Designing a minibinder against the flagellar chaperone FliS

The target is FliS from Bacillaceae, a chaperone that binds flagellin before its export. The binding site is a surface formed by several of its helices and a connecting loop. The binder, 90 residues long, meets it with a helix and the neighbouring strands.

Target sequence: MEFLTEEAVYKKTPQQLTALLYEGLINSLEEAIASTKKGDYIHANKRLQKANDILRRLGVGLKYDAGIIAHQLDALYNYMAERLIDANVKKDVAMMEEVLTIAKDIANAWNEALKKQPTTNVAAKKAAAYEQFIMTE

Starting binder: ERRNSVTVDIFEDDDGDIVVTVIYTVDDDSPEGRRRVLLMAGFFAAIFFNFIVSLYGDDDIADVRVRVRIVRDDGSTTATVTLIFVRPRR

The predicted pose of the binder on its target:
């Protein structure tokens, strides 16, 4: 089938990539919480470092528009990262769960938006055009 | 653990402007619940600004207007965040 290449199947929209980052953040936090409860602090630390790396990646994507809104989102990711550092030092599961709740609420909202993209099929047209660009006639 | 809820609606109005509405509710009408809702309202505004700009590009957005409304009701606190992305006219 000349319409789909292996490369076309693996490419994702920026919105889909962000959703994957949120999923990775949630998974890392859940693993860190479970590890901390078991006293496996080495594994918990690795998972929290991964979570903070994901938060940093999310923050880098905000350097467009320097308005007050972009600063608020950067402040959120920095808040979450700083809370996780403090939680790791203290081995404080409740602090980790606070950050996890925020991450889940953000991810839920983002995933709702992915399902409810504009009814003019703009996202669908962009996805179709992207796939057509990858697949040669 | 309290159950939070979020709903998001996105549509293009007759002028071609994009309207995003986020409704976020926590089952907590205490000062703590209000702080959470206010914090998250700011985050949703910024998150969905990024979402729409990533989808349409900076060149296709002339202005963004943001409204946040917070209501406390019977053990819960709800924020309604509305973003209107004004499209350029030429």

All structures and binding effects here are computed rather than measured, and they may be mistaken. Each design is made from the running best and compared with it. Edited positions always belong to the binder.

1. The first design changes glutamate 1 to aspartate and leucine 55 to glutamate. Predicted affinity is about the same. Position 1 lies in a loop and makes no lasting target contact with either side chain. On the helix, Leu55 rests against the target's Gln15, whereas Glu55 hydrogen bonds to the target's Gln117. The new polar contact may roughly repay the lost packing. The starting binder remains the running best.

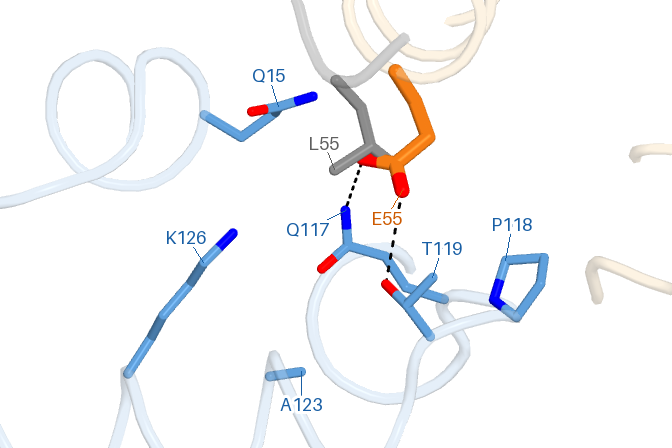
Leucine 55 to glutamate near the target's Gln15 and Gln117, with the old side chain gray, the new one orange and target residues blue. Dashes in these pictures mark polar contacts in a single prediction; the text follows the consensus of the predictions, so the two can differ.

2. Isoleucine 47 to leucine and serine 54 to aspartate, both on the helix, bring a predicted gain. Leu47 keeps the contacts with the target's Leu73 and Trp110 but gives up Ile106, while the binder's Phe43 gains the target's Leu73 and Tyr77. Ser54 only grazes the target; Asp54 forms a salt bridge with its Lys63 and a backbone hydrogen bond with its Lys125. Either the rearranged packing or the charge pair could be responsible. Both edits are carried forward.

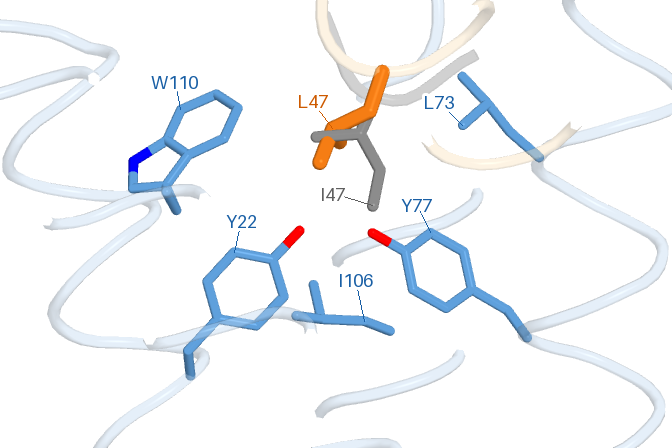
Isoleucine 47 to leucine among the target's Leu73, Tyr77, Ile106 and Trp110.

3. Next come alanine 46 to glutamate, phenylalanine 51 to methionine and valine 71 to threonine. Predicted affinity is higher. Ala46 touches the target's Ile69 and Leu73. Glu46 lies against Ala70 and Leu73 and hydrogen bonds to the target backbone at His71, Gln72 and Leu73. Backbone NH groups near the start of a helix often lack partners, so a carboxylate plausibly suits this spot. Met51 keeps the phenylalanine's contacts with the target's Gln15, Trp110, Ala113 and Leu114, dropping Gln117, and strand position 71 stays clear of the target. The binder's Asn50 also gains a hydrogen bond to the target's Tyr64 backbone. This design becomes the running best.

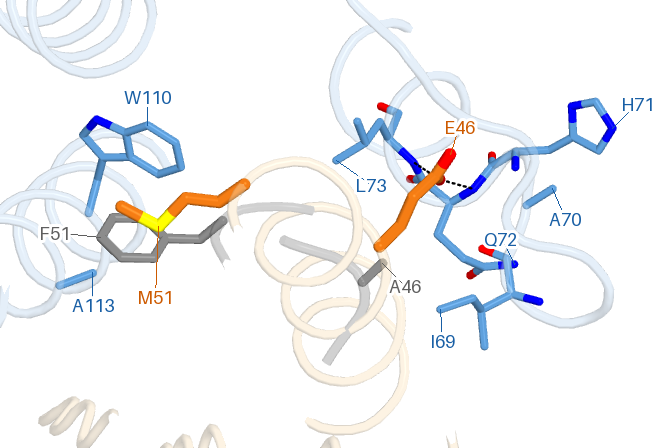
Phenylalanine 51 to methionine and alanine 46 to glutamate, with the target's Ile69 to Leu73, Trp110 and Ala113.

4. Threonine 7 to serine with methionine 51 to phenylalanine gives a predicted loss. Ser7, on the first strand, merely brushes the target's Glu112. Phe51 regains the target's Gln117 and the binder's Asp9 pairs with the target's Lys116, but the binder's Leu55 leaves Gln15. The added contacts do not explain the loss. Flexible methionine may fit beside the target's Trp110 better than a rigid ring, though the serine could also contribute. Neither edit is kept.

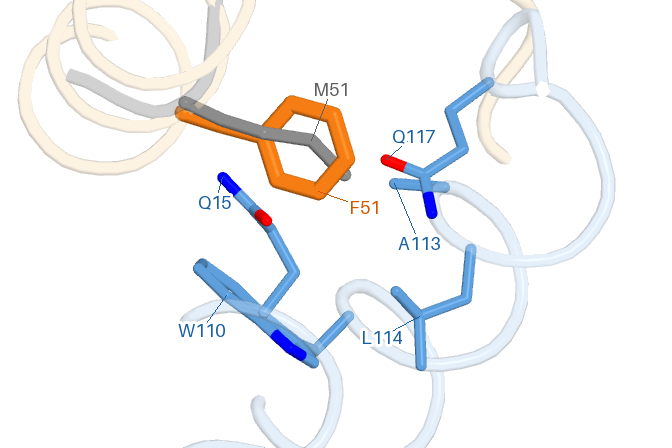
Methionine 51 to phenylalanine beside the target's Gln15, Trp110, Ala113, Leu114 and Gln117.

5. Tyrosine 24 to threonine, phenylalanine 43 to aspartate and phenylalanine 49 to tryptophan are together predicted to be very damaging. No reliable complex emerges, so only the old contacts can guide us. Tyr24, on the second strand, hydrogen bonds to the target's Asp105, and Phe49 lies along the target loop from Tyr64 to Ile69. Phe43 sits among the target's Leu73, Leu76, Tyr77 and Ile106, where burying a charge would probably be costly. The running best stands.

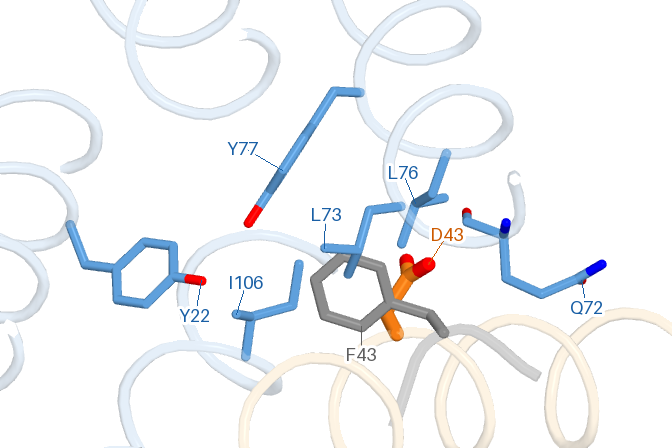
Phenylalanine 43 to aspartate, laid onto the earlier design's pose, with the target's Leu73, Leu76, Tyr77 and Ile106.

6. With phenylalanine 43 to leucine and methionine 51 to isoleucine, predicted affinity is much lower, and the binder's placement is uncertain. Both replacements are hydrophobic, which suggests that shape matters too. Leucine may underfill the space beside the target's Leu76 and Tyr77, and isoleucine, branched near the backbone, may not follow methionine's path to Trp110 and Leu114. Both edits are dropped.

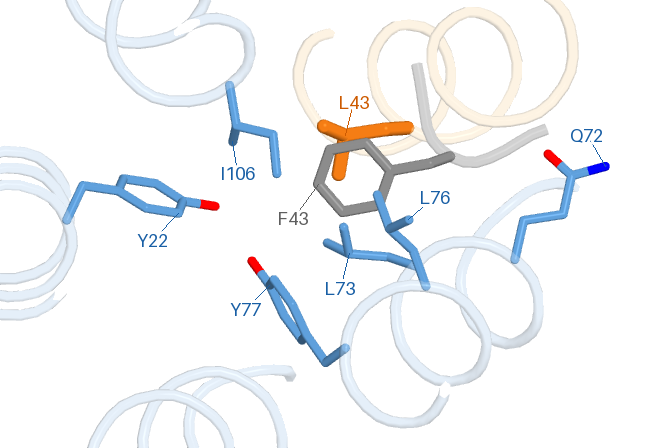
Phenylalanine 43 to leucine near the target's Leu73, Leu76, Tyr77 and Ile106.

7. This design combines asparagine 4 to leucine, isoleucine 18 to valine, arginine 36 to tyrosine and phenylalanine 48 to tryptophan. The result is a large predicted loss, without a dependable pose. In the running best, the loop residue Asn4 hydrogen bonds to the target's Asp105, and the helix residue Arg36 pairs with its Glu98. Leucine cannot supply that hydrogen bond, nor tyrosine that charge. Phe48 fits against the target's Ala109, Trp110 and Ala113, where a larger ring may not, while Ile18 is away from the interface. None of the edits is retained.

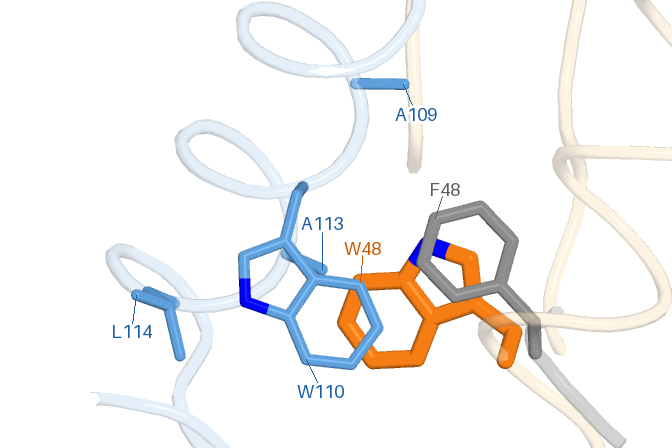
Phenylalanine 48 to tryptophan, placed on the earlier design's pose, with the target's Ala109, Trp110, Ala113 and Leu114.

8. Tyrosine 24 to phenylalanine, methionine 40 to leucine, phenylalanine 48 to valine and tyrosine 56 to leucine lower predicted affinity sharply. The model cannot settle on a complex. Phe24 lacks the hydroxyl that can bond to the target's Asp105, and Val48 offers far less surface to Trp110. Met40 had covered the target's Leu76 and Ile102, whereas Tyr56 had hardly reached Pro118. The loss cannot be assigned to one edit, and the running best is unchanged.

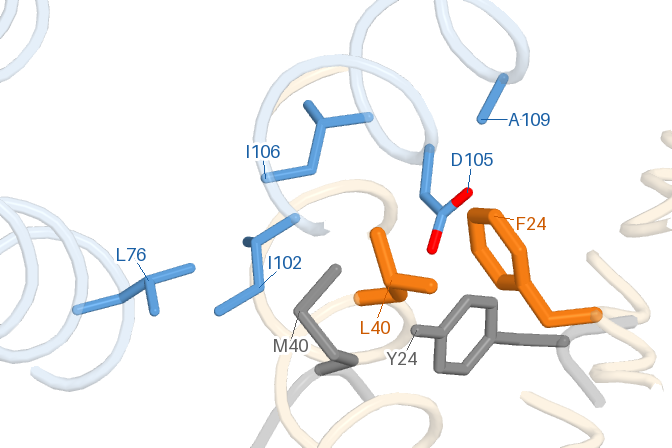
Methionine 40 to leucine and tyrosine 24 to phenylalanine, with the target's Leu76, Ile102, Asp105 and Ile106.

9. The helix now takes glutamate 46 to glutamine, leucine 47 to glutamate, phenylalanine 49 to histidine and aspartate 54 to arginine. The set is predicted to be severely damaging, and no trustworthy pose is found. Gln46 removes the charge facing the target backbone, while Glu47 puts one where leucine met the target's Leu73 and Trp110. His49 offers the target loop a smaller, more polar ring. Arg54 reverses the charge of an aspartate that, in the running best, hydrogen bonds to the target's Gln15 and Tyr64. Any of these could hurt, and all are discarded.

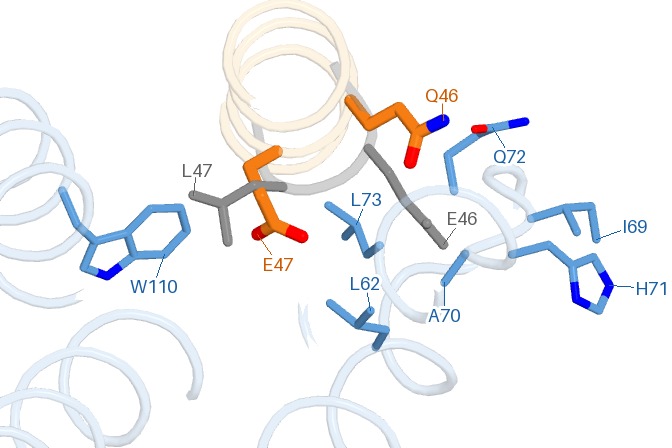
Glutamate 46 to glutamine and leucine 47 to glutamate, with the target's Ile69 to Leu73 and Trp110.

10. Leucine 39 to methionine, phenylalanine 49 to tyrosine, valine 53 to isoleucine and leucine 55 to isoleucine, all on the helix, are predicted to be advantageous. Met39 still meets the target's Leu76, and Ile53 its Tyr64. Tyr49 preserves the ring's contacts with the target's Tyr64, Asp65, Ala66 and Ile69 and adds a hydrogen bond to the Asp65 backbone. Ile55 holds the target's Gln15 and also reaches Val122. The gain plausibly comes from small additions that leave existing packing intact. All four edits enter the running best.

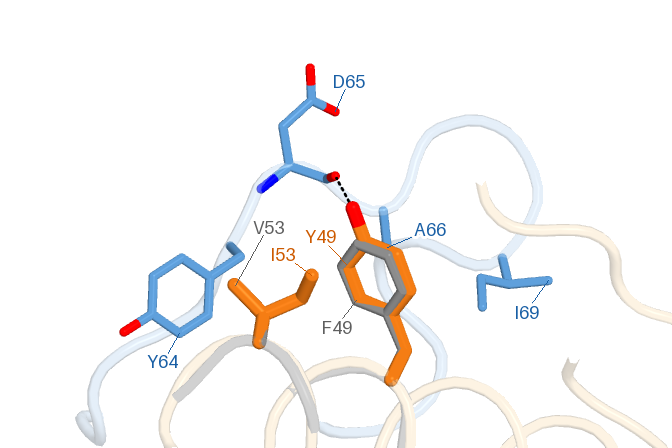
Phenylalanine 49 to tyrosine and valine 53 to isoleucine by the target's Tyr64, Asp65, Ala66 and Ile69.

11. A heavy predicted loss follows valine 6 to threonine, valine 8 to phenylalanine, phenylalanine 44 to leucine and tyrosine 56 to glutamate. How this variant would bind is unresolved. In the running best, the first strand runs along a target helix, with Val6 against Asn108 and Ala109, and Val8 against Ala109, Glu112 and Ala113. Val8 also makes backbone hydrogen bonds to the target's Glu112 and Lys116, so a bulky ring might push the strand out of reach. Leu44 shrinks another partner of Ala109, and position 56 is peripheral. The edits are set aside.

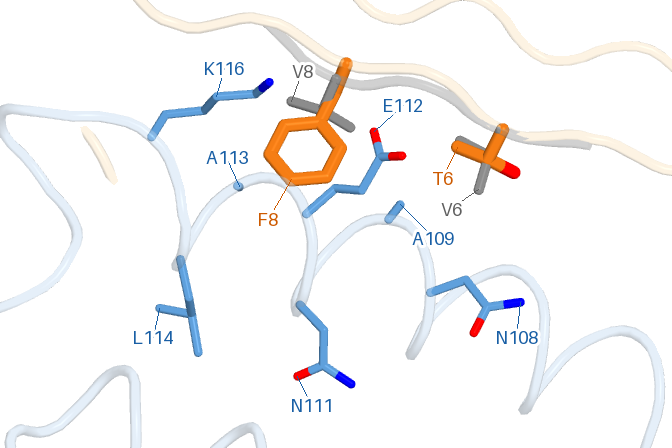
Valine 8 to phenylalanine and valine 6 to threonine, overlaid on the earlier design's pose, with the target's Asn108, Ala109, Glu112, Ala113 and Lys116.

12. For valine 6 to isoleucine, isoleucine 10 to serine and phenylalanine 48 to tryptophan, predicted affinity is far lower. There is no convincing pose to inspect. Ile10, on the first strand, covers the target's Ala113 and Lys116, a surface that small, polar serine is unlikely to match. Ile6 and Trp48 both add bulk near the target's Ala109. Tryptophan 48 also appears in design 7, but neither design isolates it. The running best stays.

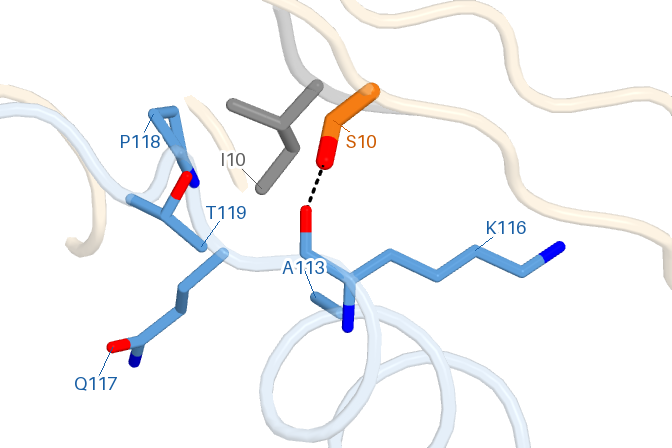
Isoleucine 10 to serine near the target's Ala113, Lys116 and Gln117.

13. The edits here are phenylalanine 43 to methionine, alanine 45 to tryptophan, leucine 47 to tyrosine and phenylalanine 48 to methionine. They cause a large predicted loss and leave the binding mode in doubt. The methionines remove the rings that face the target's Leu76 and Trp110. Larger rings arrive where Ala45 meets the target's Ile69 and Leu47 its Leu73. Moving bulk around the helix in this way probably spoils the fit, and nothing is carried forward.

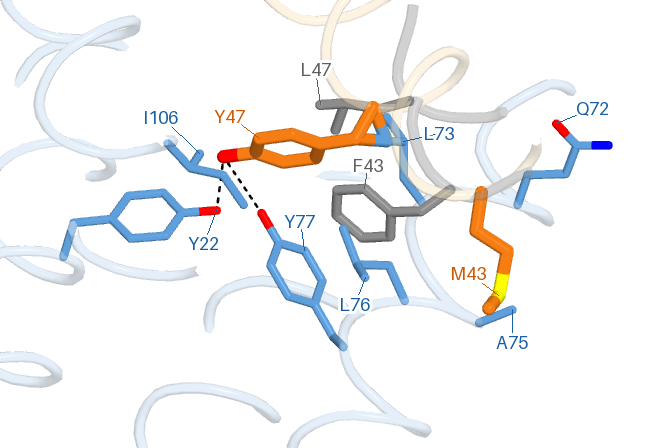
Phenylalanine 43 to methionine and leucine 47 to tyrosine, with the target's Tyr22, Leu73, Leu76, Tyr77 and Ile106.

14. Glutamate 46 to phenylalanine and isoleucine 53 to tryptophan are predicted to be strongly damaging. Phe46 nestles among the target's Leu62, Ile69, Ala70 and Leu73, but the hydrogen bonds to the target backbone are gone. Trp53 loses the isoleucine's contact with the target's Tyr64. The binder's Leu47 also leaves Leu73, and its Tyr49 loses both Tyr64 and the bond to Asp65. The new hydrophobic contacts apparently cannot repay all this, and neither edit is kept.

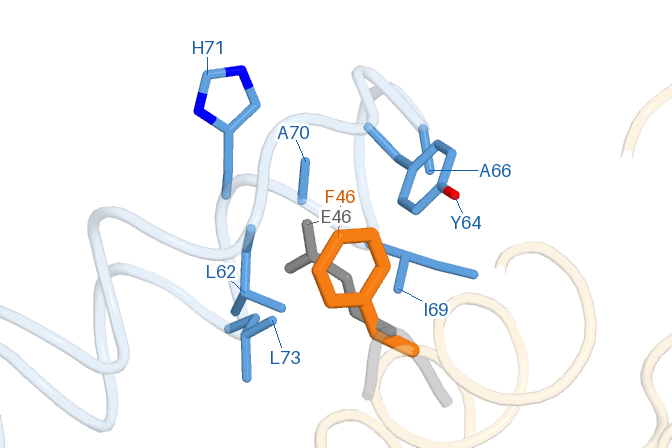
Glutamate 46 to phenylalanine among the target's Leu62, Ile69, Ala70, His71 and Leu73.

15. Aspartate 9 to tyrosine, phenylalanine 44 to tryptophan and alanine 45 to leucine make predicted affinity much lower. Position 9 only skims the target's Lys116 either way, and Leu45 touches Ile69 as alanine does. Trp44 adds the target's Ile106 to Ala109, and the binder's Met40 gains Leu76. However, the binder's Phe48 loses the target's Trp110, and its Ile10 loses Lys116. The extra bulk may displace these neighbours, though the contacts explain so large a drop only partly. The running best is retained.

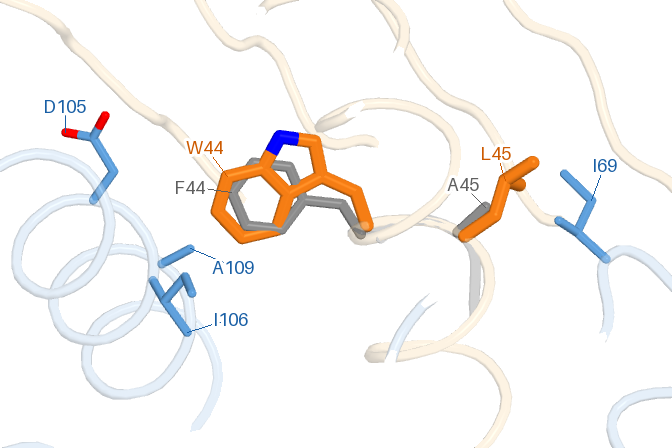
Phenylalanine 44 to tryptophan and alanine 45 to leucine, with the old binder laid onto the new pose, near the target's Ile69, Ile106 and Ala109.

16. Valine 6 to asparagine, alanine 45 to leucine and glutamate 46 to leucine produce a steep predicted loss, with no credible complex. Leu46 cannot make the glutamate's hydrogen bonds to the target backbone. Asn6 brings a polar group to the target's Ala109, and Leu45 may crowd its Ile69. Their separate effects are unknown, and all three are dropped.

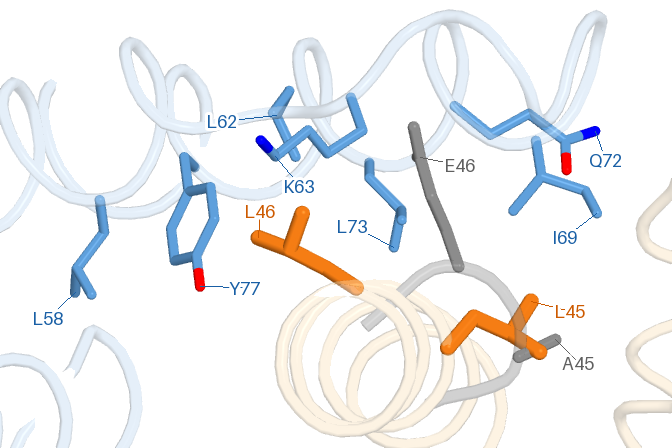
Glutamate 46 to leucine and alanine 45 to leucine near the target's Leu62, Ile69, Gln72 and Leu73.

17. Glycine 42 to histidine with tyrosine 49 to phenylalanine lowers predicted affinity. His42, on the helix, leans on the target's Gln72, which glycine scarcely touches. Phe49 keeps only the target's Ala66, losing the other loop contacts and the bond to the Asp65 backbone. The binder's Asp54 also lets go of the target's Tyr64. The tyrosine hydroxyl may help hold this loop, although phenylalanine packs along it in earlier designs, so the histidine may share the blame. The running best does not change.

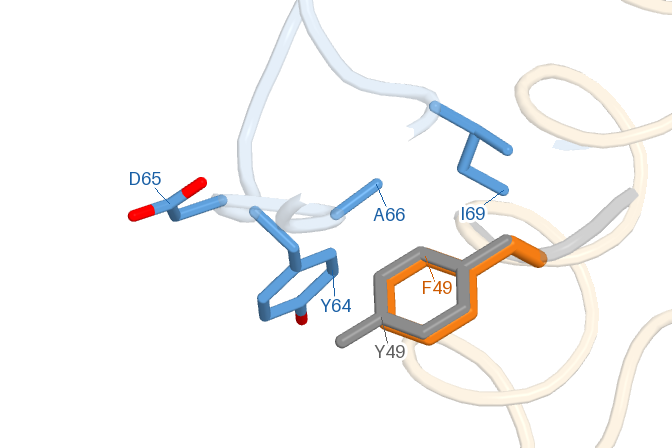
Tyrosine 49 to phenylalanine alongside the target's Tyr64, Asp65, Ala66 and Ile69.

18. Glutamate 46 to proline and valine 66 to phenylalanine are predicted to be highly damaging. Pro46 touches the target's Ile69 and Leu73 but makes none of the glutamate's hydrogen bonds, and proline tends to distort a helix. On the third strand, Phe66 loses valine's faint contact with the target's Ile69. Contacts shift elsewhere too: the binder's Met39 moves from the target's Leu76 to Ile102, and Asp54 pairs with the target's Lys63, while Asn4 and Arg36 lose packing. These edits are not kept.

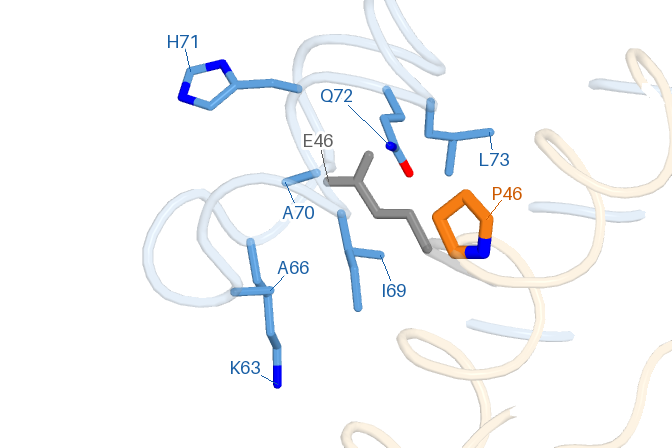
Glutamate 46 to proline with the target's Ile69, Ala70, His71, Gln72 and Leu73.

The overall best is design 10, with much higher predicted affinity than the start and a confidently modelled interface. It carries Met39, Glu46, Leu47, Tyr49, Met51, Ile53, Asp54, Ile55 and Thr71.

Final binder: ERRNSVTVDIFEDDDGDIVVTVIYTVDDDSPEGRRRVLMMAGFFAELFYNMIIDIYGDDDIADVRVRVRITRDDGSTTATVTLIFVRPRR

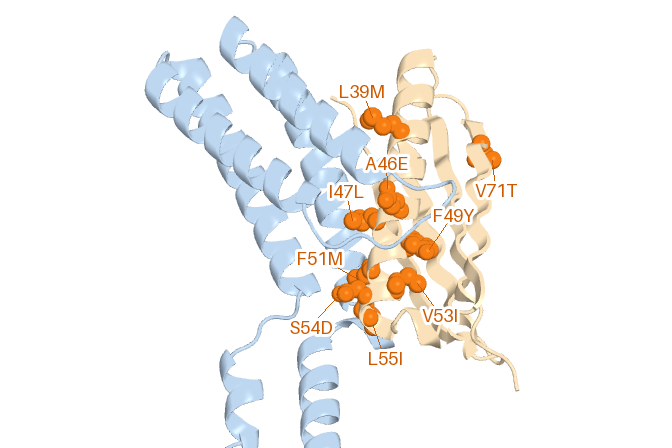
The final complex, with the target pale blue, the binder pale orange and the side chains that differ from the start as orange spheres.

Because every design combines edits, the preferences at single positions are inferences. The predictions favor a closely fitted hydrophobic face on the binder helix: phenylalanine at 43 against the target's Leu73, Leu76, Tyr77 and Ile106, and leucine at 47, phenylalanine at 48 and methionine at 51 around its Trp110. Compact hydrophobic side chains at strand positions 6, 8 and 10 suit the target helix bearing Ala109 and Ala113.

Around this core, they favor polar groups with definite partners. Glutamate at 46 bonds to the target backbone from His71 to Leu73, tyrosine at 49 to the Asp65 backbone, and aspartate at 54 to Gln15 and Tyr64. The binder's Asn4 and Tyr24 meet the target's Asp105, and Arg36 its Glu98. The predictions argue against charges at 43 or 47, replacing the phenylalanine at 43 or 48, extra bulk at 8, 44 or 45, and trading the carboxylate at 46 for hydrophobic contact.